The target is an EfeO-type cupredoxin-like domain-containing protein from Halorubrum.

Target sequence: MKRREYLGCVSIMSVTMLSGCSGLDAEESGTVRAPDDALHNIDVEQGQTIRVEIDNREGFATDVILEDPGGNDVFNEIVETEGSFTHTAEQSGVFRVIIFPDGTASYEIYIED

Starting antibody Fv, with heavy (HC) and light (LC) chains each numbered sequentially: VH: EVQLVESGGGLVQPGGSLRLSCAASEITFKYHSLRWVRQAPGKGLEWVSDIDKDGDTYYADSVKGRFSISRDNSKNTMYLQMSDLRAEDTAVYYCARGAISRHGRFEVWGQGTTVTVSS VL: DIQMTQSPASLSASVGDRVTISCQASQDIDDYLNWYQHKPGRAPKLLIFDASNLFTGVPSRFSGSGSGTHFTLTISSLQPEDIATYYCLQDYEPPYTFGGGTKVEIK

A model of the two together, with the target as the first chain:
């Protein structure tokens, strides 16, 4: 039986930086302004931790949602100033991070071992 | 540059039916309330219908029983099924997506589709 | 149903003028009052939500005030691009209702 479910720093979706390869670099980052959403599909292996950092730069709040590969909400948080949220994957697959600003939000998404 | 795109407008006879669609490609509907608003020629804006994220529906009295709002989150699309159409339903129909969670605040709008009910 | 009475129905002002538009609700709607700008052939555009909050990207010359039954939209220095019809909308309870609109023109 194969003991390896993921091949290093290479992924089938986008090139992702695992914490072992470059733990200081965000997997995804950016700024999103209302009424846009930021939507990121992240390829994650079981046991890796997803960390989402949000800075609510303008507006009253920013909502952040993490969906698992089955489409279930792992967390659904409201950020009025800044926040950091983590989830350790219980399964391998494509997770989705969705960010909904009232005004302007900046964000960083990390995948950590 | 975020826009919703309405489609399905056209010319229809009184008593007829028409289905409007509203779709988006760069934002999601799943977590939001969705709305139809119309403007008849020479008139102001009029609220028509809402559907919330849980599927609960709301209608203006003028359309209740004749119009049916629905959503298909997997297609990122909202619909307005219009039946028993009347001349007073002639309007430009706009769709909108509300802000998540704490508002009836509708921030994203389409450019409209025209429905003309005429014999 | 909550009726929204908007005044004036139309106005004409010079560039740089201060413009004030009123909206009266038939019952207390707290601060659940939004302001929209609508130009012919364009989508409606949110300006102000919850009576006084400026939506992101809207110029700071727009402001809103009021609560309960009386609300105002103010344009502190009218610009040529502000030619539009302005609507208040109560979002307190369905059926949601717009005011009759105020058409703003430049003289």
């Amino acid at each position: 039986m194969k003991r390896r479910e993921y091949l290093g720093c290479v992924s089938i979706m986008s090139v992702t930086m695992l914490s072992g390869c470059s733990g200081l670099d965000a997997e995804e980052s950016g700024t999103v302004r209302a009424p846009d959403d930021a939507l990121h599909n992240i390829d994650v292996e079981q046991g890796q931790t997803i960390r989402v950092e949000i800075d609510n730069r303008e507006g009253f709040a920013t909502d952040v949602i993490l969906e698992d590969p089955g489409g279930n909400d792992v967390f659904n948080e409201i950020v009025e100033t800044e926040g950091s949220f983590t989830h350790t994957a219980e399964q391998s697959g494509v997770f989705r991070v969705i960010i909904f600003p009232d005004g302007t939000a900046s964000y960083e998404i990390y995948i950590e071992d | 540059e975020v826009q919703l795109v309405e489609s399905g407008g056209g010319l229809v006879q009184p008593g007829g039916s028409l289905r409007l669609s509203c779709a988006a490609s760069e934002i999601t509907f799943k977590y939001h309330s969705l709305r139809w608003v119309r403007q008849a020629p020479g008139k102001g804006l009029e609220w028509v219908s809402d559907i919330d994220k849980d599927g609960d529906t709301y209608y203006a009295d003028s359309v209740k029983g004749r119009f049916s709002i629905s959503r298909d989150n997997s297609k990122n699309t909202m619909y307005l099924q219009m039946s028993d159409l009347r001349a007073e339903d002639t309007a430009v129909y706009y769709c909108a997506r509300g802000a998540i969670s704490r508002h009836g605040r509708f921030e994203v709008w389409g450019q409209g589709t025209t429905v003309t009910v005429s014999s | 149903d909550i009726q929204m009475t908007q005044s004036p129905a139309s106005l004409s002002a010079s560039v740089g003028d201060r413009v004030t538009i009123s909206c009266q609700a038939s019952q207390d709607i707290d601060d659940y009052l939004n302001w929209y700008q609508h130009k012919p052939g364009r989508a409606p555009k949110l300006l102000i939500f919850d009576a006084s909050n400026l939506f992101t990207g809207v110029p700071s010359r727009f402001s809103g005030s009021g609560s309960g039954t009386h609300f105002t939209l103010t344009i502190s220095s009218l610009q040529p691009e502000d030619i539009a019809t302005y609507y208040c909308l109560q979002d307190y309870e369905p059926p949601y209702t717009f005011g009759g609109g105020t058409k703003v023109e430049i003289k």

All structures and binding effects here come from computation, not measurement.

Problem: HC Tyr31 packs against target Ile65, Ile98 and Phe100 and hydrogen-bonds to Glu67 and Asp73. Assume we mutate tyrosine 31 to asparagine. Is binding predicted to drop?

Solution: Yes, sharply, and no reliable pose emerges. Asparagine is probably too short to span the hydrophobic patch and the acids beside it.

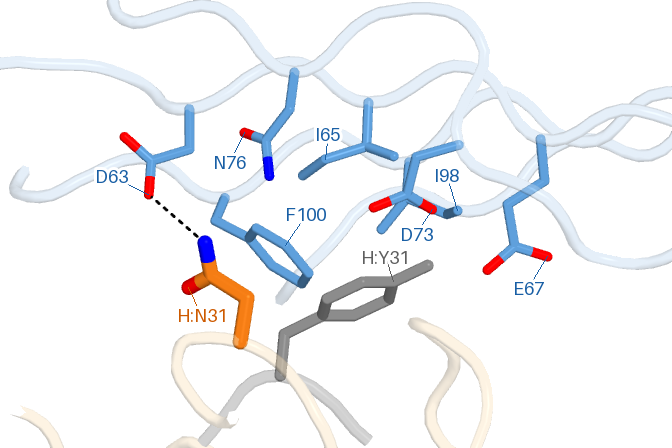
HC tyrosine 31 (gray) to asparagine (orange), with target residues in blue, including Ile65, Glu67 and Phe100. In every panel, a dashed line is a polar contact in that particular model; some don't hold up in repeat predictions, and the text doesn't count them.

Problem: HC Arg105 forms a salt bridge with target Asp102. Is the arginine 105 to aspartate mutant better, worse or the same as the current lead, our starting design?

Solution: About the same, by prediction. Asp105 makes no lasting contact and the pose shifts, so the bridge seems dispensable.

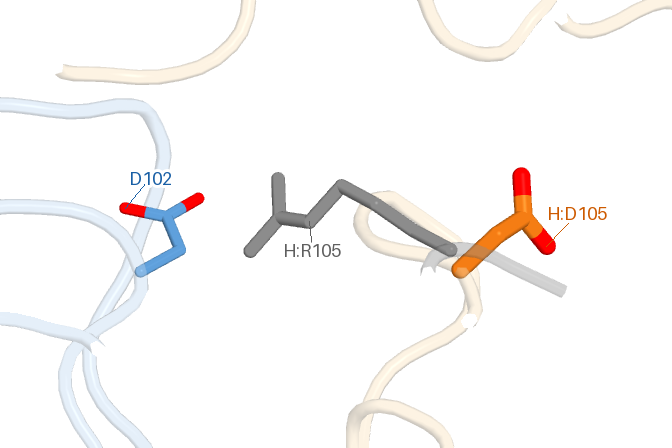
HC arginine 105 to aspartate, with target Asp102.

Problem: HC Arg97 and Arg105 pair with target Asp37 and Asp102 respectively, while HC Arg102 grazes target Phe60 and Asp102. Is a mutant taking arginine 97 to lysine, arginine 102 to asparagine and arginine 105 to proline the better binder?

Solution: No, it is predicted to be far worse, with no dependable pose. Lost positive charge or a proline-distorted loop could be responsible, but we cannot separate the mutations.

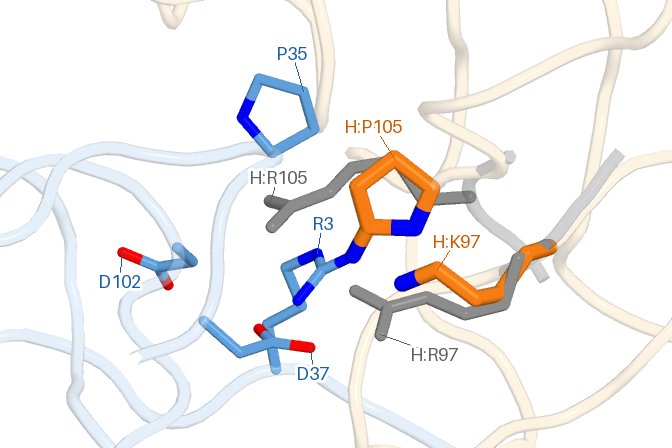
HC arginine 97 to lysine and arginine 105 to proline, with target Pro35, Asp37 and Asp102.

Problem: Take HC tyrosine 31 to arginine, HC arginine 105 to lysine and LC phenylalanine 49 to isoleucine. The first two touch the target as described; Phe49 has no stable contact. With only these differences, would binding remain the same?

Solution: No, it is predicted to fall steeply. With the pose uncertain, contacts cannot tell us which mutation matters.

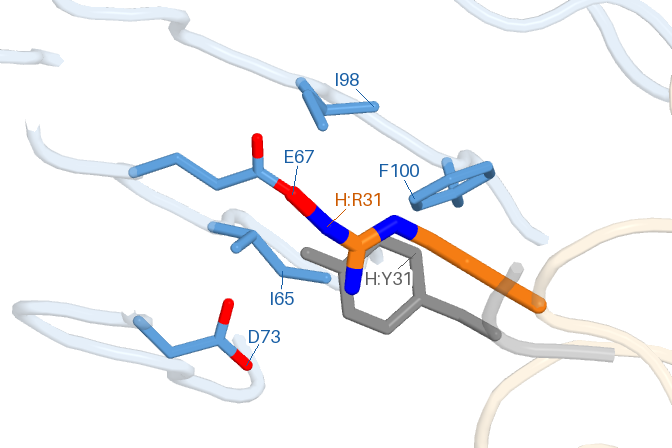
HC tyrosine 31 to arginine, with target Ile65, Glu67, Asp73 and Phe100.

Problem: Is HC tyrosine 31 to proline, replacing the ring that lies against target Phe100, tolerated without loss of affinity?

Solution: No, much of the predicted affinity goes, and the pose is unresolved. Proline lacks tyrosine's reach and may also strain CDR-H1.

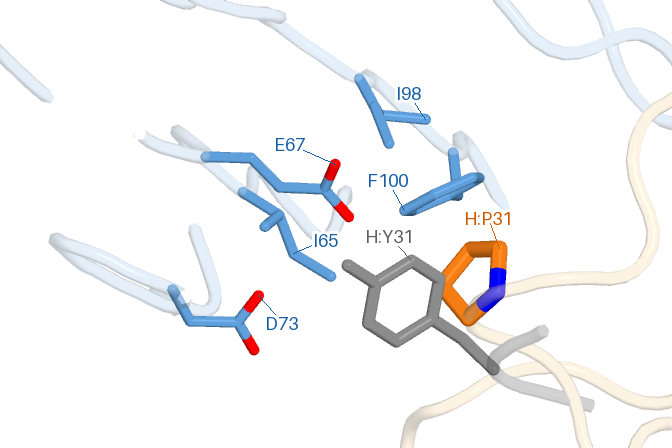
HC tyrosine 31 to proline, with target Ile65, Ile98 and Phe100.

Problem: Combine HC tyrosine 31 to arginine, HC serine 101 to asparagine and LC threonine 56 to isoleucine. Tyr31 covers the hydrophobic patch, Ser101 brushes target Asp63, and Thr56 rests on target Ala34 and Gly103. Does this weaken or strengthen association?

Solution: Neither, the prediction says. Arg31 packs against target Ile65 and Phe100 and forms salt bridges with Glu67 and Asp73. Asn101 hydrogen-bonds to target Asp63, and Ile56 meets target Glu58 and Gly103. Arginine's long stem and charged tip plausibly stand in for tyrosine, so it need not explain the earlier Arg31 mutant's decline.

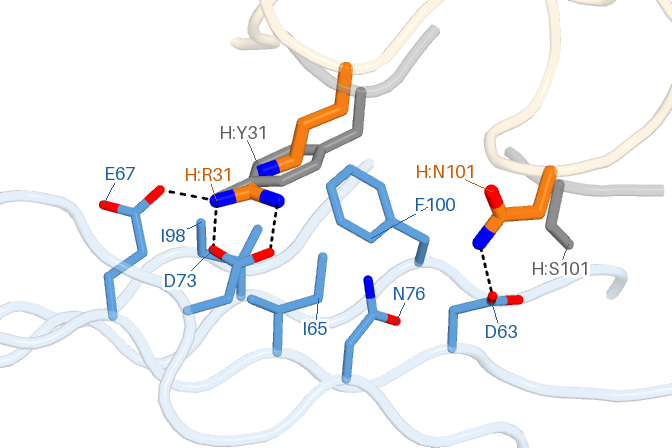
HC tyrosine 31 to arginine and serine 101 to asparagine, with target Asp63, Glu67, Asp73 and Phe100.

Problem: Assume we mutate HC tyrosine 31 to glycine, removing the side chain that links the target's hydrophobic patch and acids. Is binding predicted to drop?

Solution: Yes, greatly, and no convincing pose remains. Reach again seems to matter here.

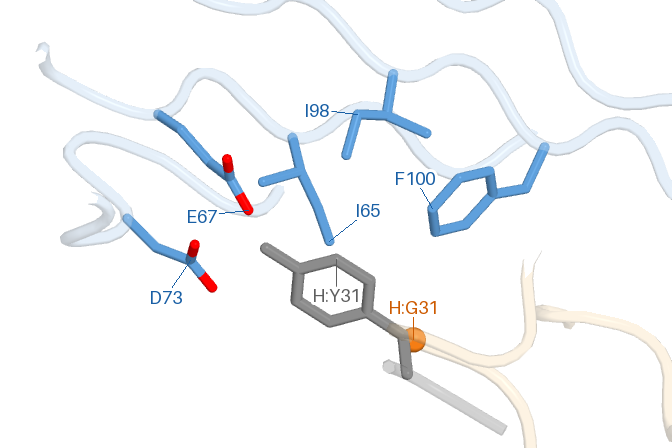
HC tyrosine 31 to glycine, with target Ile65, Glu67 and Phe100.

Problem: HC Ser101 only skims target Asp63. Is serine 101 to glycine better, worse or the same?

Solution: Much the same in the model. Gly101 has no persistent contact, and LC Phe55 leaves target Ala34. Apparently the serine contributes little at this stage.

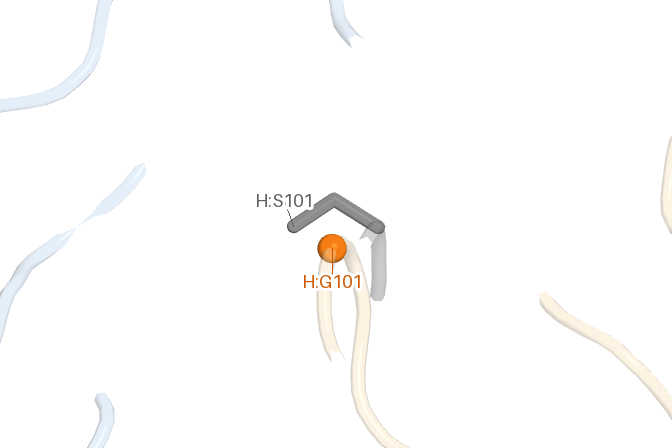
HC serine 101 to glycine, with the old binder laid onto the new pose and no target residue close enough to draw.

Problem: HC Glu107 lies near the like-charged target Asp102, LC Phe49 lacks a stable contact, and LC Phe55 packs against target Ala34. Does taking glutamate 107 to glutamine, phenylalanine 49 to tyrosine and phenylalanine 55 to valine give the better binder?

Solution: Yes, it is predicted better and becomes the current lead. Gln107 grazes target Pro35, Tyr49 packs against target Phe60, and Val55 loses contact. HC Ser101 gains a hydrogen bond to target Asp63. Relieved repulsion and new aromatic packing may both help, though neither is isolated.

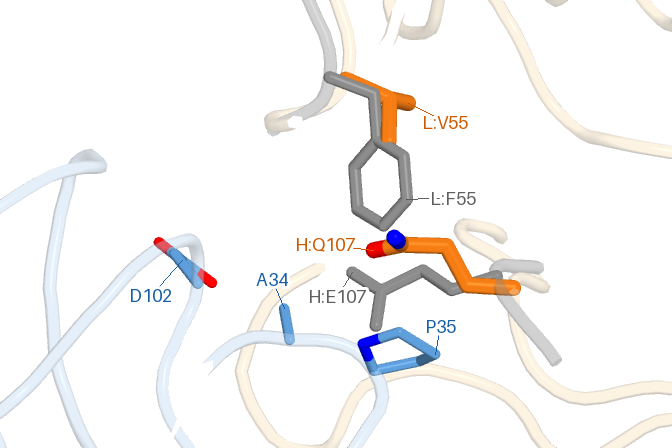
LC phenylalanine 55 to valine and HC glutamate 107 to glutamine, with target Ala34, Pro35 and Asp102.

Problem: HC Val108 sits against target Pro35. If valine 108 to isoleucine were the only difference from the current lead, would binding remain the same?

Solution: No, a large decrease is predicted, without a trustworthy pose. Perhaps this spot has no room for an extra carbon.

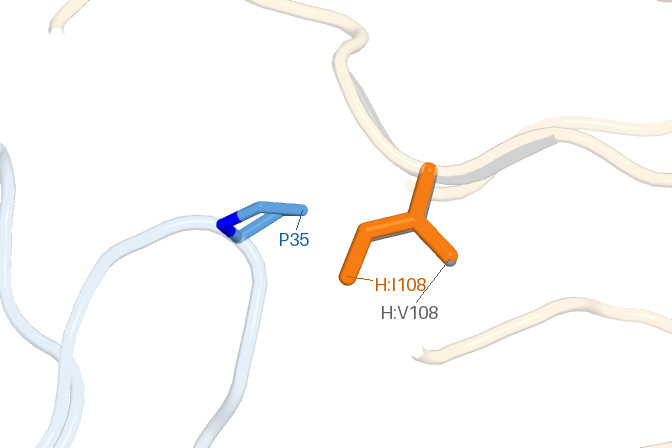
HC valine 108 to isoleucine, laid onto the earlier design's pose, with target Pro35.

Problem: HC Thr28 and Tyr31 contact target Phe100, HC Ser101 bonds to target Asp63, and HC Arg105 pairs with target Asp102. Are threonine 28 to phenylalanine, tyrosine 31 to aspartate, serine 101 to arginine and arginine 105 to asparagine tolerated together?

Solution: No, predicted affinity falls heavily and no pose is credible. A short acid facing target Glu67 and Asp73 makes Asp31 a suspect, although any of the mutations could contribute.

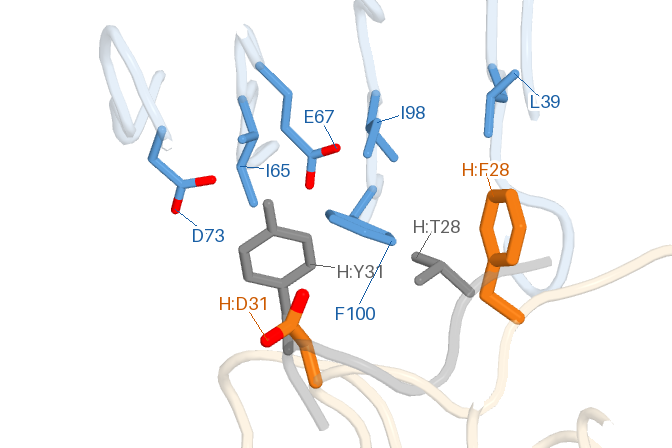
HC tyrosine 31 to aspartate and threonine 28 to phenylalanine, with target Leu39, Glu67, Asp73 and Phe100.

Problem: HC Lys53, in CDR-H2, has no regular partner on the target. Does lysine 53 to arginine weaken or strengthen association?

Solution: It strengthens predicted association greatly, and this mutant becomes the current lead. Arg53 forms a salt bridge with target Asp73, probably because its broad guanidinium reaches the carboxylate more readily. Meanwhile HC Thr28 moves from target Phe100 to a hydrogen bond with Asp37, and HC Tyr31 leaves target Ile65.

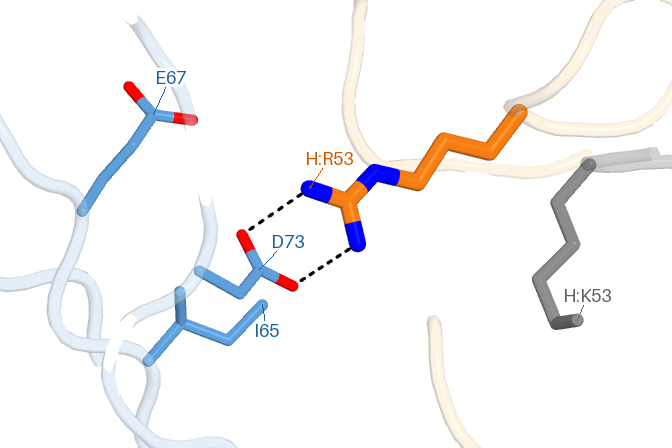
HC lysine 53 to arginine, with target Ile65, Glu67 and Asp73.

Problem: LC Tyr49 now hydrogen-bonds to target Asp102. Assume we mutate tyrosine 49 to asparagine. Is binding predicted to drop?

Solution: Yes, substantially. Asn49 holds no contact, and HC Thr28 loses target Asp37. The shorter side chain presumably cannot reach where the hydroxyl does.

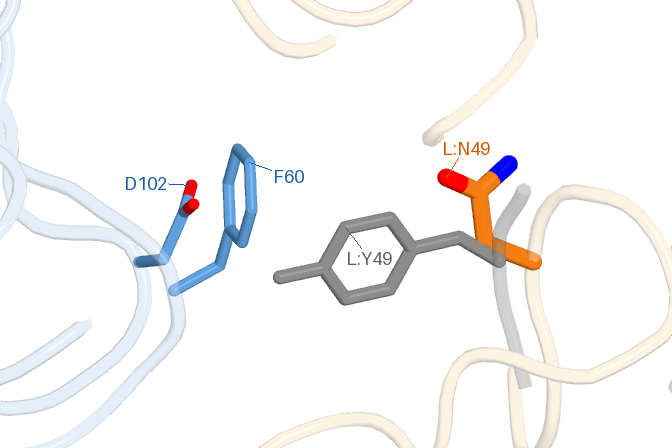
LC tyrosine 49 to asparagine, with target Phe60 and Asp102.

Problem: HC Glu26 lies near target Asp37, HC Arg97 engages Asp37 and the Pro35 backbone, HC Ile100 packs against target Asp63, Ile65 and Phe100, and LC Tyr49 bonds to target Asp102. Is a mutant with glutamate 26 to tryptophan, arginine 97 to lysine, isoleucine 100 to arginine and tyrosine 49 to methionine better, worse or the same?

Solution: Far worse, by prediction. Trp26 only brushes the target, and Lys97 keeps the salt bridge but loses the backbone bond. Arg100 trades its packing for a hydrogen bond to target Asn76, while Met49 packs against target Phe60 and Asp102 without bonding. These losses may add up.

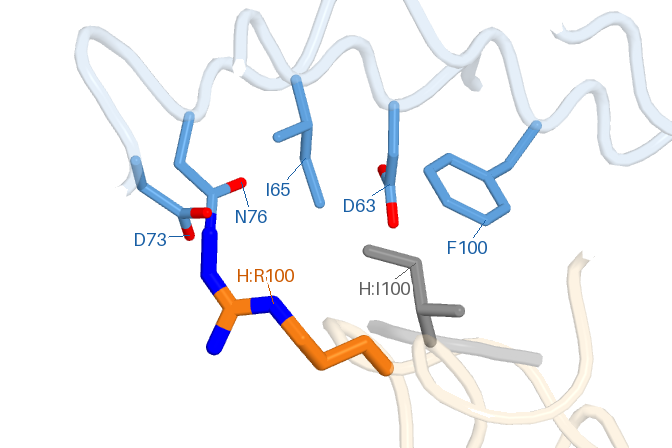
HC isoleucine 100 to arginine, with target Asp63, Ile65, Asn76 and Phe100.

Problem: HC Ile27 touches target Leu39, HC Ile100 packs as before, and HC Asp54 and His103 have no settled contacts. Does taking isoleucine 27 to methionine, aspartate 54 to serine, isoleucine 100 to valine and histidine 103 to arginine give the better binder?

Solution: Yes, it is predicted better and becomes the current lead. Met27 grazes target Leu39, Val100 keeps target Asp63 and Phe100, and Ser54 and Arg103 stay out of contact. The contacts do not explain the gain; a more positive charge near this acidic surface might.

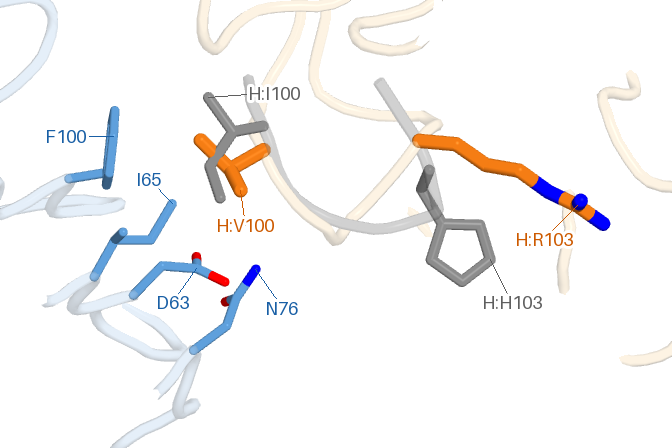
HC isoleucine 100 to valine and histidine 103 to arginine, with target Asp63, Ile65 and Phe100.

This mutant is the best overall, with a confidently modelled interface and far better predicted binding than the start. It carries HC Met27, Arg53, Ser54, Val100, Arg103 and Gln107, plus LC Tyr49 and Val55.

Final sequence: VH: EVQLVESGGGLVQPGGSLRLSCAASEMTFKYHSLRWVRQAPGKGLEWVSDIDRSGDTYYADSVKGRFSISRDNSKNTMYLQMSDLRAEDTAVYYCARGAVSRRGRFQVWGQGTTVTVSS VL: DIQMTQSPASLSASVGDRVTISCQASQDIDDYLNWYQHKPGRAPKLLIYDASNLVTGVPSRFSGSGSGTHFTLTISSLQPEDIATYYCLQDYEPPYTFGGGTKVEIK

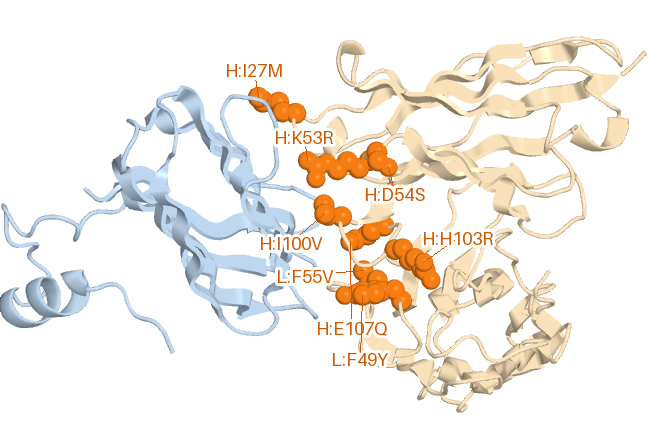
The final complex, target pale blue and binder pale orange, with side chains that differ from the start as orange spheres.

The predictions favor a binder that covers the hydrophobic patch around target Ile98 and Phe100 and complements the surrounding acids. HC position 31 needs a long side chain with a hydrogen-bonding tip, tyrosine or possibly arginine, and HC position 100 suits valine or isoleucine. HC Lys30 and Arg53 meet target Glu67, with Arg53 also reaching Asp73. HC Thr28, His32 and Arg97 hold target Asp37, and HC Arg102 spans target Asp63 and Asp102. LC Tyr49 also bonds to Asp102, as does HC Arg105, though the latter appears replaceable in the starting design.

The predictions disfavor short side chains at HC position 31, asparagine at LC position 49, and even the small step up from valine to isoleucine at HC position 108, beside target Pro35.